# Fitting a nanobody to a YozE SAM-like domain

How do you cover a surface where oily side chains sit right beside acids? Burying the oily parts is favorable, but a carboxylate that loses its water needs a new polar partner. That is the problem at this largely helical site, flanked by a strand and a loop, on the YozE SAM-like domain-containing protein from Spirosoma.

Target sequence, possibly one domain of the protein: MRFIAVYNQLQTATGVGFDSLIDALDFLFWGYEDDDLTPQGIYDALTDESIPYDHAGKPVTGSSLDSIRSIAKAYLKTSYRFSGLIPPGNVD

Starting nanobody: QLQLVESGGGLVQAGGSLRLSCTASGSIQNAGWFRQGPGKEREFVAYILGGGTNTYYADSVKGRFTISRDNAKNTLYLQMNSLKSEDTAVYYCAAKTKRNRYALVWGKGTRVTVSS

Folding the sequences together gives this model.
Amino acid sequence: MRFIAVYNQLQTATGVGFDSLIDALDFLFWGYEDDDLTPQGIYDALTDESIPYDHAGKPVTGSSLDSIRSIAKAYLKTSYRFSGLIPPGNVD
Amino acid sequence: QLQLVESGGGLVQAGGSLRLSCTASGSIQNAGWFRQGPGKEREFVAYILGGGTNTYYADSVKGRFTISRDNAKNTLYLQMNSLKSEDTAVYYCAAKTKRNRYALVWGKGTRVTVSS
């Protein structure tokens, strides 16, 4: 999983992984449109870069690059530990 | 069932410009452009989210290509400037709808050839 969509749902910050940037973006877009989640952004585990999510050109509350990276890395650590897979090189 | 038709492809000299269009038979939401060069796999070029101006680009086209849309016409555009021979490919429009969020619907493609 290269792209981690990071969001708030039910007052919990979490992430979910995708193989493509487009699928991560679509997940955040529809989740916000349906009032199911509040997007923060996307972490690219290959490049160690974070992209804040702006909805209709406006920032969504609570987004920061450090928060996006921290939540995404926590998700990846838990996901790889549970699955037994080795994470990408920029995730501890 | 949604149908997408690309147009605007052709032969252009390196350094030139082309504008691709993709007309949808109905309302589209998140949509983008992909391309497949000779002997290569299909690759992402640009994506635009529904509801506005959120755009995303492959690194190879950043600063040269601009994706845009006209929702009143159900039309997606790709403005391609400063074209290079490496941009030679079949360009595909692809979109998701509110009713079908699971998978992209694809157009049949339009060929772009950049000569040196």

Numbering is sequential along each chain, not by an antibody scheme. Every structure and binding outcome here is computed rather than measured.

At the start, binder F34, F44 and Y47 gather around target I22, while binder N30, Y47 and K96 supply polar partners for target D26. Each trial mutates the incumbent, meaning the best binder so far.

## 1. N30H+R101V

N30H+R101V is predicted to bind far worse than the start. Binder N30 hydrogen-bonds to target D26 and touches F29, while binder R101 lies against target W30 and salt-bridges D34. Valine cannot pair with an acid, and histidine changes the hydrogen-bond geometry. Either could matter, but the variant cannot be placed reliably, so its contacts are unknown.

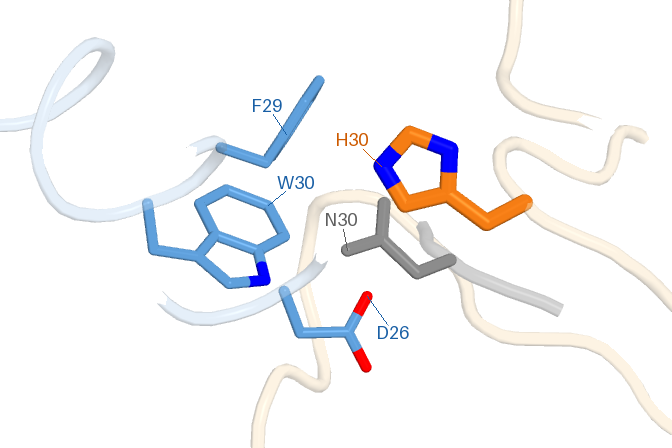
N30H near target D26, F29 and W30, with the old side chain gray, the new one orange and target residues blue. In every panel, a dashed line is a polar contact in that particular model; only those that persist from model to model count as bonds in the text.

## 2. G51T+R101Y

With G51T+R101Y, computed binding goes down. Binder G51 has no steady contact, and threonine only grazes target F29 and H55. Tyrosine at 101 still meets target W30 but gives up the D34 salt bridge, and binder D59 now sits near the like-charged target E49. Poorer electrostatics is a plausible cause.

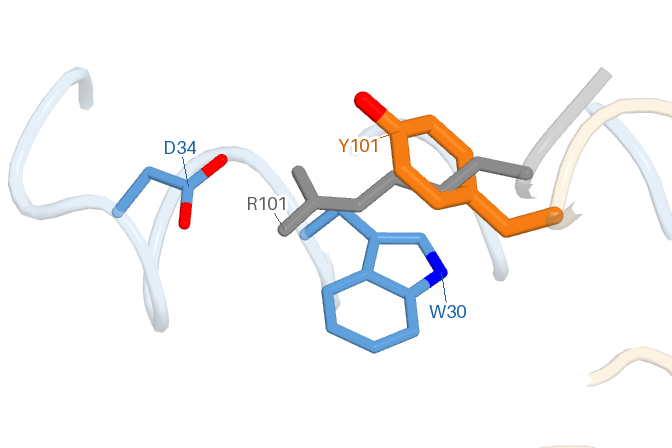
R101Y with target W30 and D34.

## 3. N30F+G51P

N30F+G51P comes out behind in the prediction. The phenylalanine spreads over target D26, F29 and W30, and the proline reaches F29. However, the hydrogen bond from position 30 to D26 disappears, and binder Q29 leaves W30. Extra nonpolar contact may be poor compensation for depriving an acid of a partner.

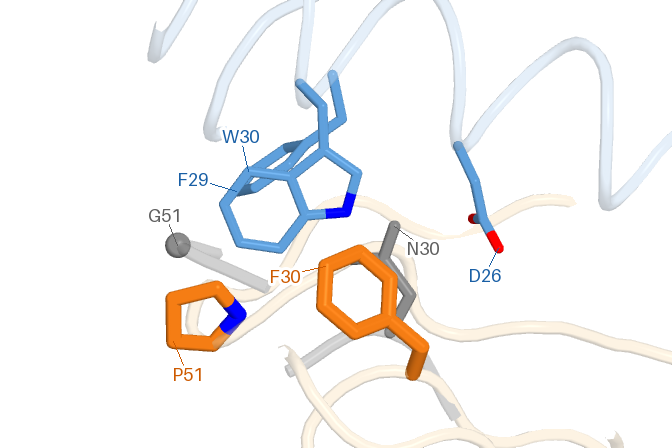
N30F+G51P beside target D26, F29 and W30.

## 4. Y102I+A103E

Y102I+A103E is predicted to boost binding and becomes the incumbent. Neither position touches the target steadily before or after, so the contacts do not explain the gain. An effect on the binder loop that carries R101 is possible.

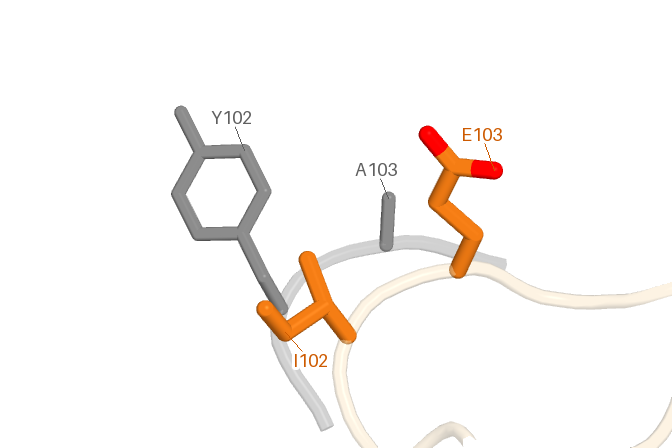
Y102I+A103E, with no target residue close enough to draw.

## 5. G50F+N54V

For G50F+N54V, predicted affinity is lower than the new incumbent's. Phenylalanine turns a glancing contact with target F29 into real packing. In the target's loop, binder N54 hydrogen-bonds to the D54 backbone and touches D54 and H55, whereas valine only rests on D54. That loss may outweigh the added ring.

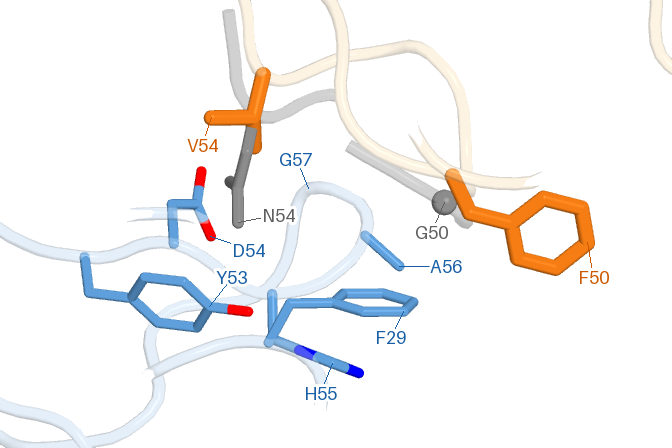
G50F+N54V with target F29 and loop residues Y53 to G57.

## 6. T53Y+N54Y

T53Y+N54Y is predicted to diminish binding. Binder T53 skims target A56 and G57, but its replacement finds no steady partner. Binder Y54 reaches target F29, Y53, D54 and H55, trading the D54 backbone hydrogen bond for one to H55. Despite the wider contact, two large rings may fit this binder loop poorly.

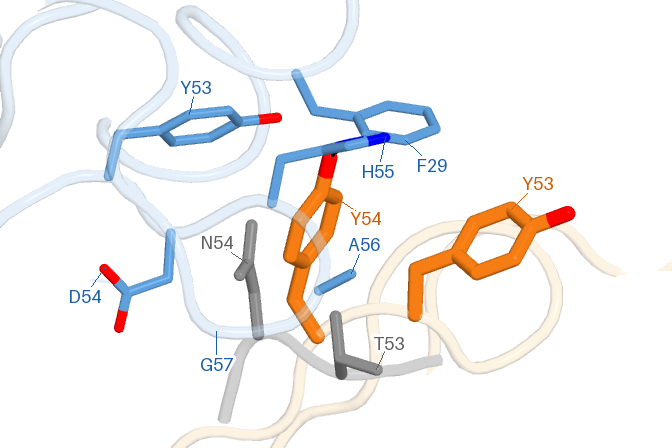
T53Y+N54Y near target F29, Y53, D54 and H55.

## 7. N30V+N54Q

Computed binding drops sharply with N30V+N54Q, and no dependable bound arrangement emerges. Valine cannot reproduce binder N30's hydrogen bond to target D26. Glutamine keeps the amide that N54 offers the target's D54 backbone, but on a longer arm. Their effects cannot be separated here.

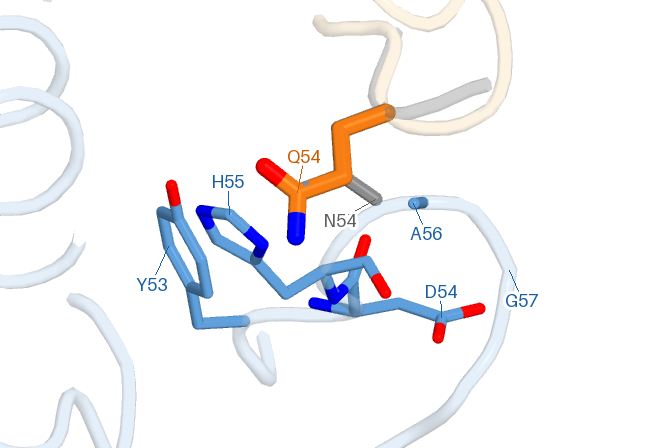
N54Q laid onto the earlier design's pose, beside target Y53 to G57.

## 8. L49V+Y56W

L49V+Y56W comes out far behind in the prediction. Shortening binder L49 keeps its contact with target F29 but loses Y53. Tryptophan retains the tyrosine's contacts with target L25 on the helix and I51 on the strand, and picks up Y53. Since the same residues stay covered, the trouble may be the shape of the fit.

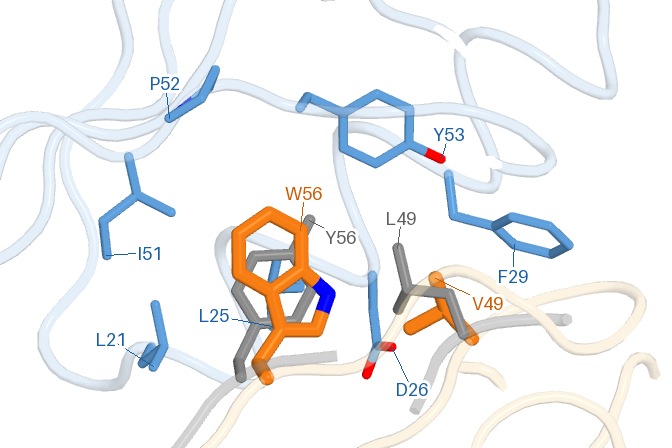
L49V+Y56W among target L25, F29, I51 and Y53.

## 9. Q29V+T53V

Q29V+T53V leaves predicted binding about the same, so the incumbent stays. Binder V29 keeps glutamine's contact with target W30 and adds F29, while binder V53 settles against target A56, which threonine only brushed. The pair seems tolerated, with no net benefit from the added packing.

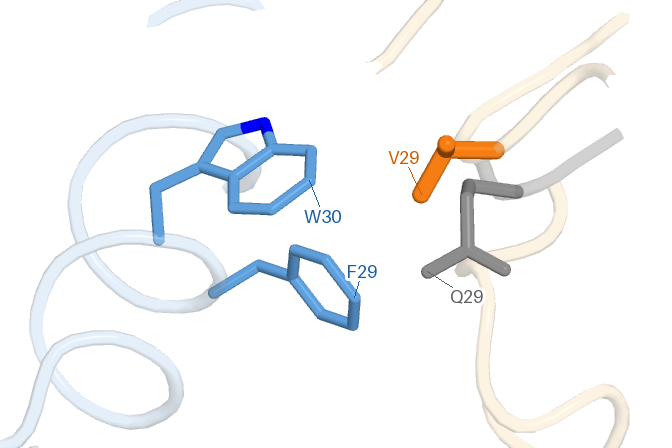
Q29V against target F29 and W30.

## 10. N54S+R101P

N54S+R101P is predicted to bind worse. Serine keeps the hydrogen bond to the target's D54 backbone and adds others at A56 and G57, though it leaves H55. Proline still touches target W30 but cannot salt-bridge D34. As in trial 2, the missing charge is a suspect, and proline also restricts the backbone.

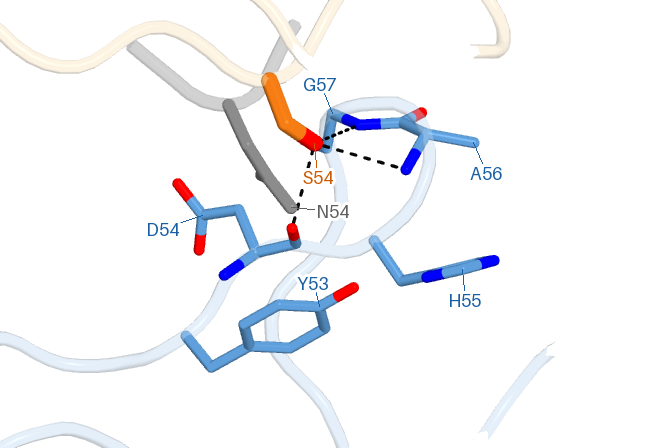
N54S beside target D54, H55, A56 and G57.

## 11. T53V+N54G

With T53V+N54G, computed binding is essentially unchanged, and the pair is not kept. Glycine gives up N54's contacts with target D54 and H55, while binder V53 now lies against target F29, H55 and A56. The asparagine therefore looks dispensable, perhaps because a flexible glycine lets its neighbor take over.

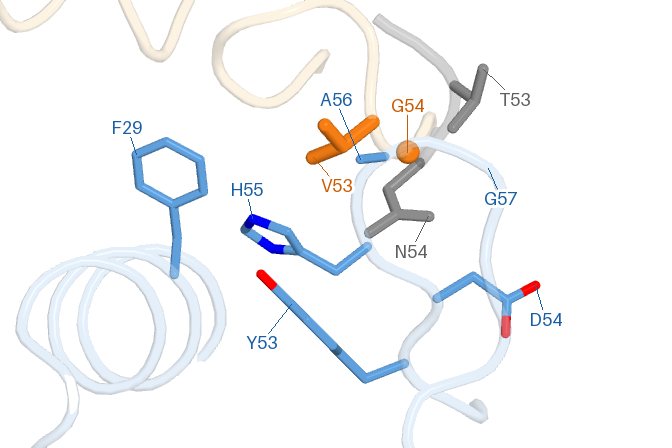
T53V+N54G with target F29, D54, H55 and A56.

## 12. N30S+Y56F

Predicted affinity is far lower for N30S+Y56F, which yields no trustworthy pose. Serine may be too short to replace binder N30 at target D26. Phenylalanine removes the hydroxyl from the ring that lies on target L25 and I51. Both mutations look mild, and neither can be blamed alone.

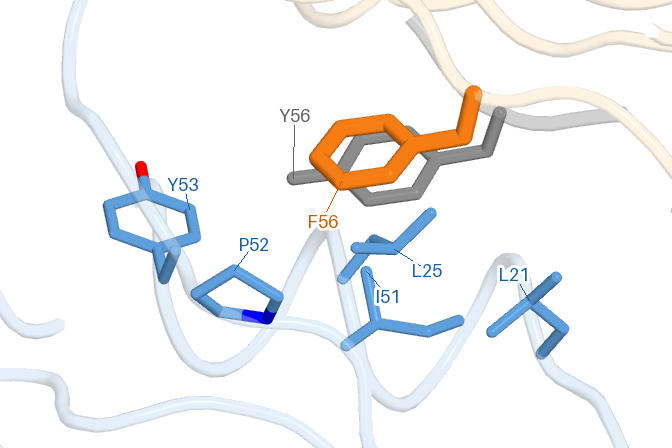
Y56F near target L21, L25 and I51.

## 13. K98R+R101K

The swap K98R+R101K sends computed binding down. Both positions still touch target W30, lysine preserves the salt bridge to D34, and binder N54 gains a hydrogen bond to the target's G57 backbone. These contacts do not explain the loss, but conserving charge is evidently not enough.

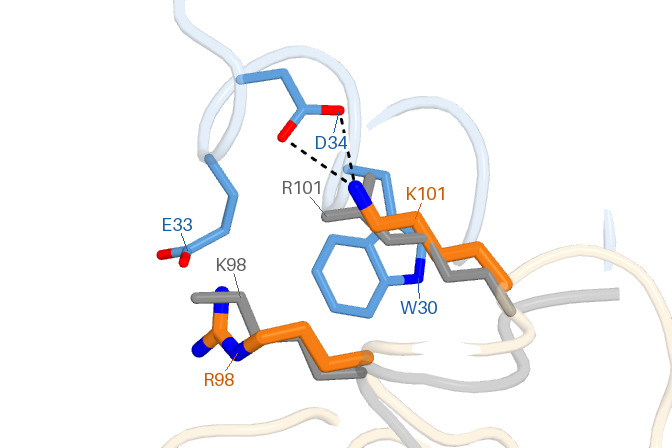
K98R+R101K around target W30, E33 and D34.

## 14. T53W+N54Y

T53W+N54Y is predicted to bind much worse. Tryptophan presses on target A56 and G57, which threonine only skimmed. Tyrosine keeps a hydrogen bond to the target's D54 backbone but loses the H55 contact. Together with trial 6, this suggests that paired aromatics are too bulky here.

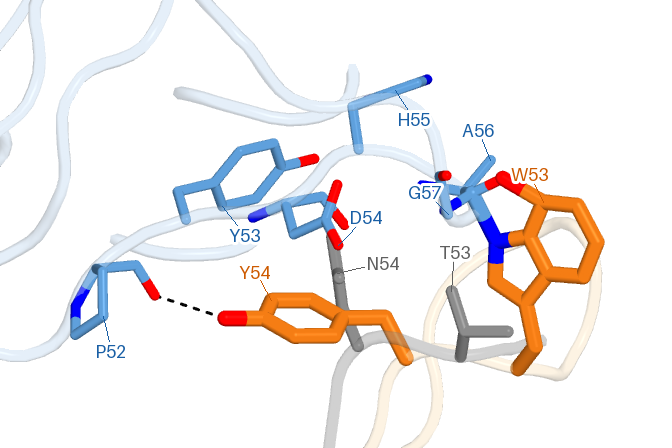
T53W+N54Y alongside target P52 to G57.

## 15. Q29V+L104F

Q29V+L104F comes out ahead in the prediction and is carried forward. Valine again adds target F29 to the W30 contact. Binder L104 has no steady partner, but phenylalanine reaches target I22, while binder K96 loses some packing against target D26. Q29V was also in the neutral pair of trial 9, which hints at a role for F104 without isolating it.

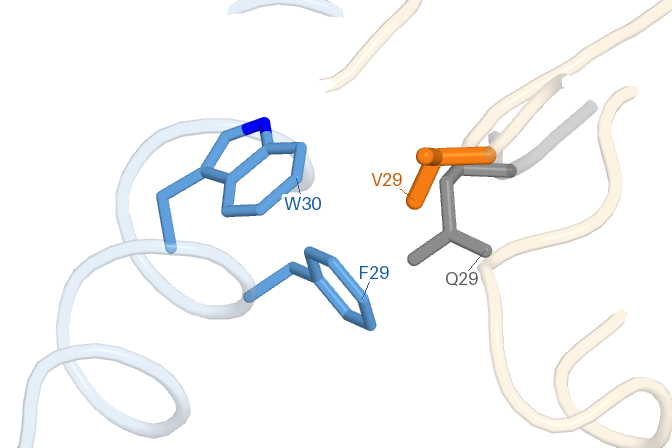
Q29V with target F29 and W30.

## 16. L49I+Y56I

L49I+Y56I is predicted to diminish binding greatly. Binder I49 keeps target F29 and Y53 and adds L25. Binder I56 holds target L25 but exchanges I51 for L21 and I22, and binder F104 loses I22. As in trial 8, side-chain shape seems to matter beyond hydrophobicity.

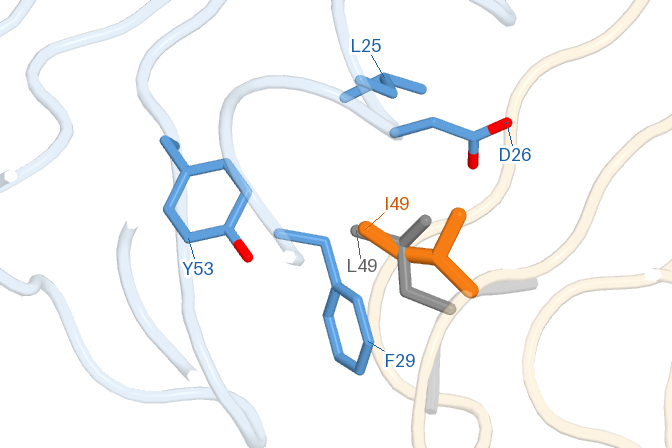
L49I among target L25, D26, F29 and Y53.

## 17. T53D+N54G

Computed binding goes up with T53D+N54G, making it the incumbent. In the preceding incumbent, binder T53 hydrogen-bonds to the target backbone at G57, and N54 does so at D54 and A56. Now binder D53 nestles against target F29, Y53 and H55, hydrogen-bonding to the latter two.

G54 makes no steady contact, but the backbones of binder G51 and G52 bond to target H55 and A56 respectively. Binder K98 leaves target W30. Glycine may let the loop resettle, with aspartate supplying hydrogen bonds that valine could not in trial 11.

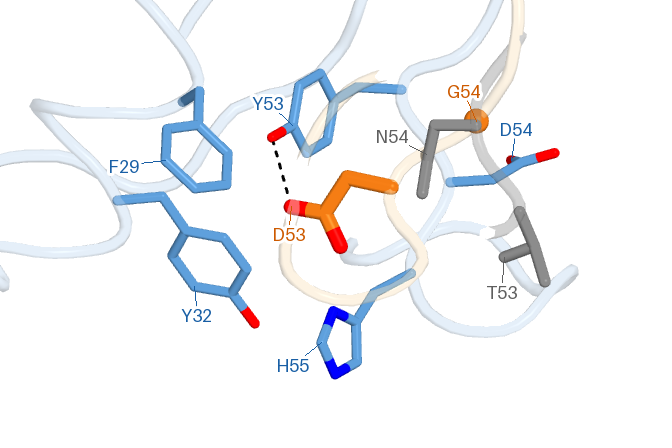
T53D+N54G near target F29, Y53 and H55, with the old binder laid onto the new pose.

## What this target wants

The best design carries Q29V+T53D+N54G+Y102I+A103E+L104F. It is predicted to bind far better than the start, with a confidently modelled interface.

Final sequence: QLQLVESGGGLVQAGGSLRLSCTASGSIVNAGWFRQGPGKEREFVAYILGGGDGTYYADSVKGRFTISRDNAKNTLYLQMNSLKSEDTAVYYCAAKTKRNRIEFVWGKGTRVTVSS

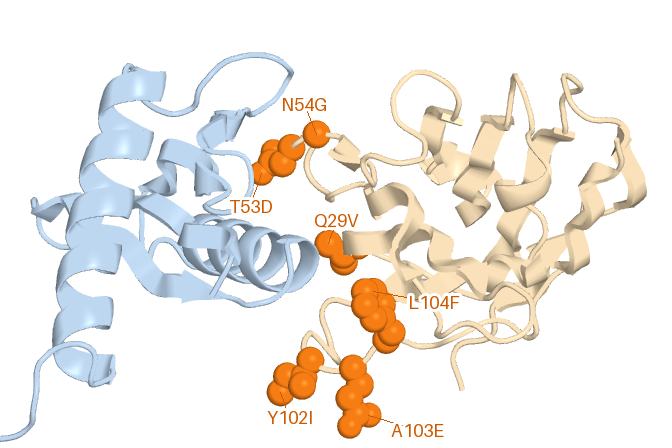
The final complex, with the target pale blue, the binder pale orange and side chains that differ from the start as orange spheres.

The predictions favor nonpolar cover with polar partners for the helical acids. Binder aromatics F34, F44, Y47 and F104 surround target I22, binder L49 and Y56 cover target L25, and binder V29 spans target F29 and W30. Target D26 takes hydrogen bonds from binder N30 and Y47 and a salt bridge from K96, while binder R101 serves both target W30 and D34. Opposite the target's loop, a small hydrogen-bond acceptor at binder position 53 followed by glycine fares best. Binder I102 and E103 are favored together for reasons the contacts do not reveal.

The predictions argue against paired aromatics at binder positions 53 and 54, and against reshaping L49 and Y56 together. Every variant replacing N30 or R101 also falls behind. All of these mutations come in pairs, so treat any single-position rule as an inference.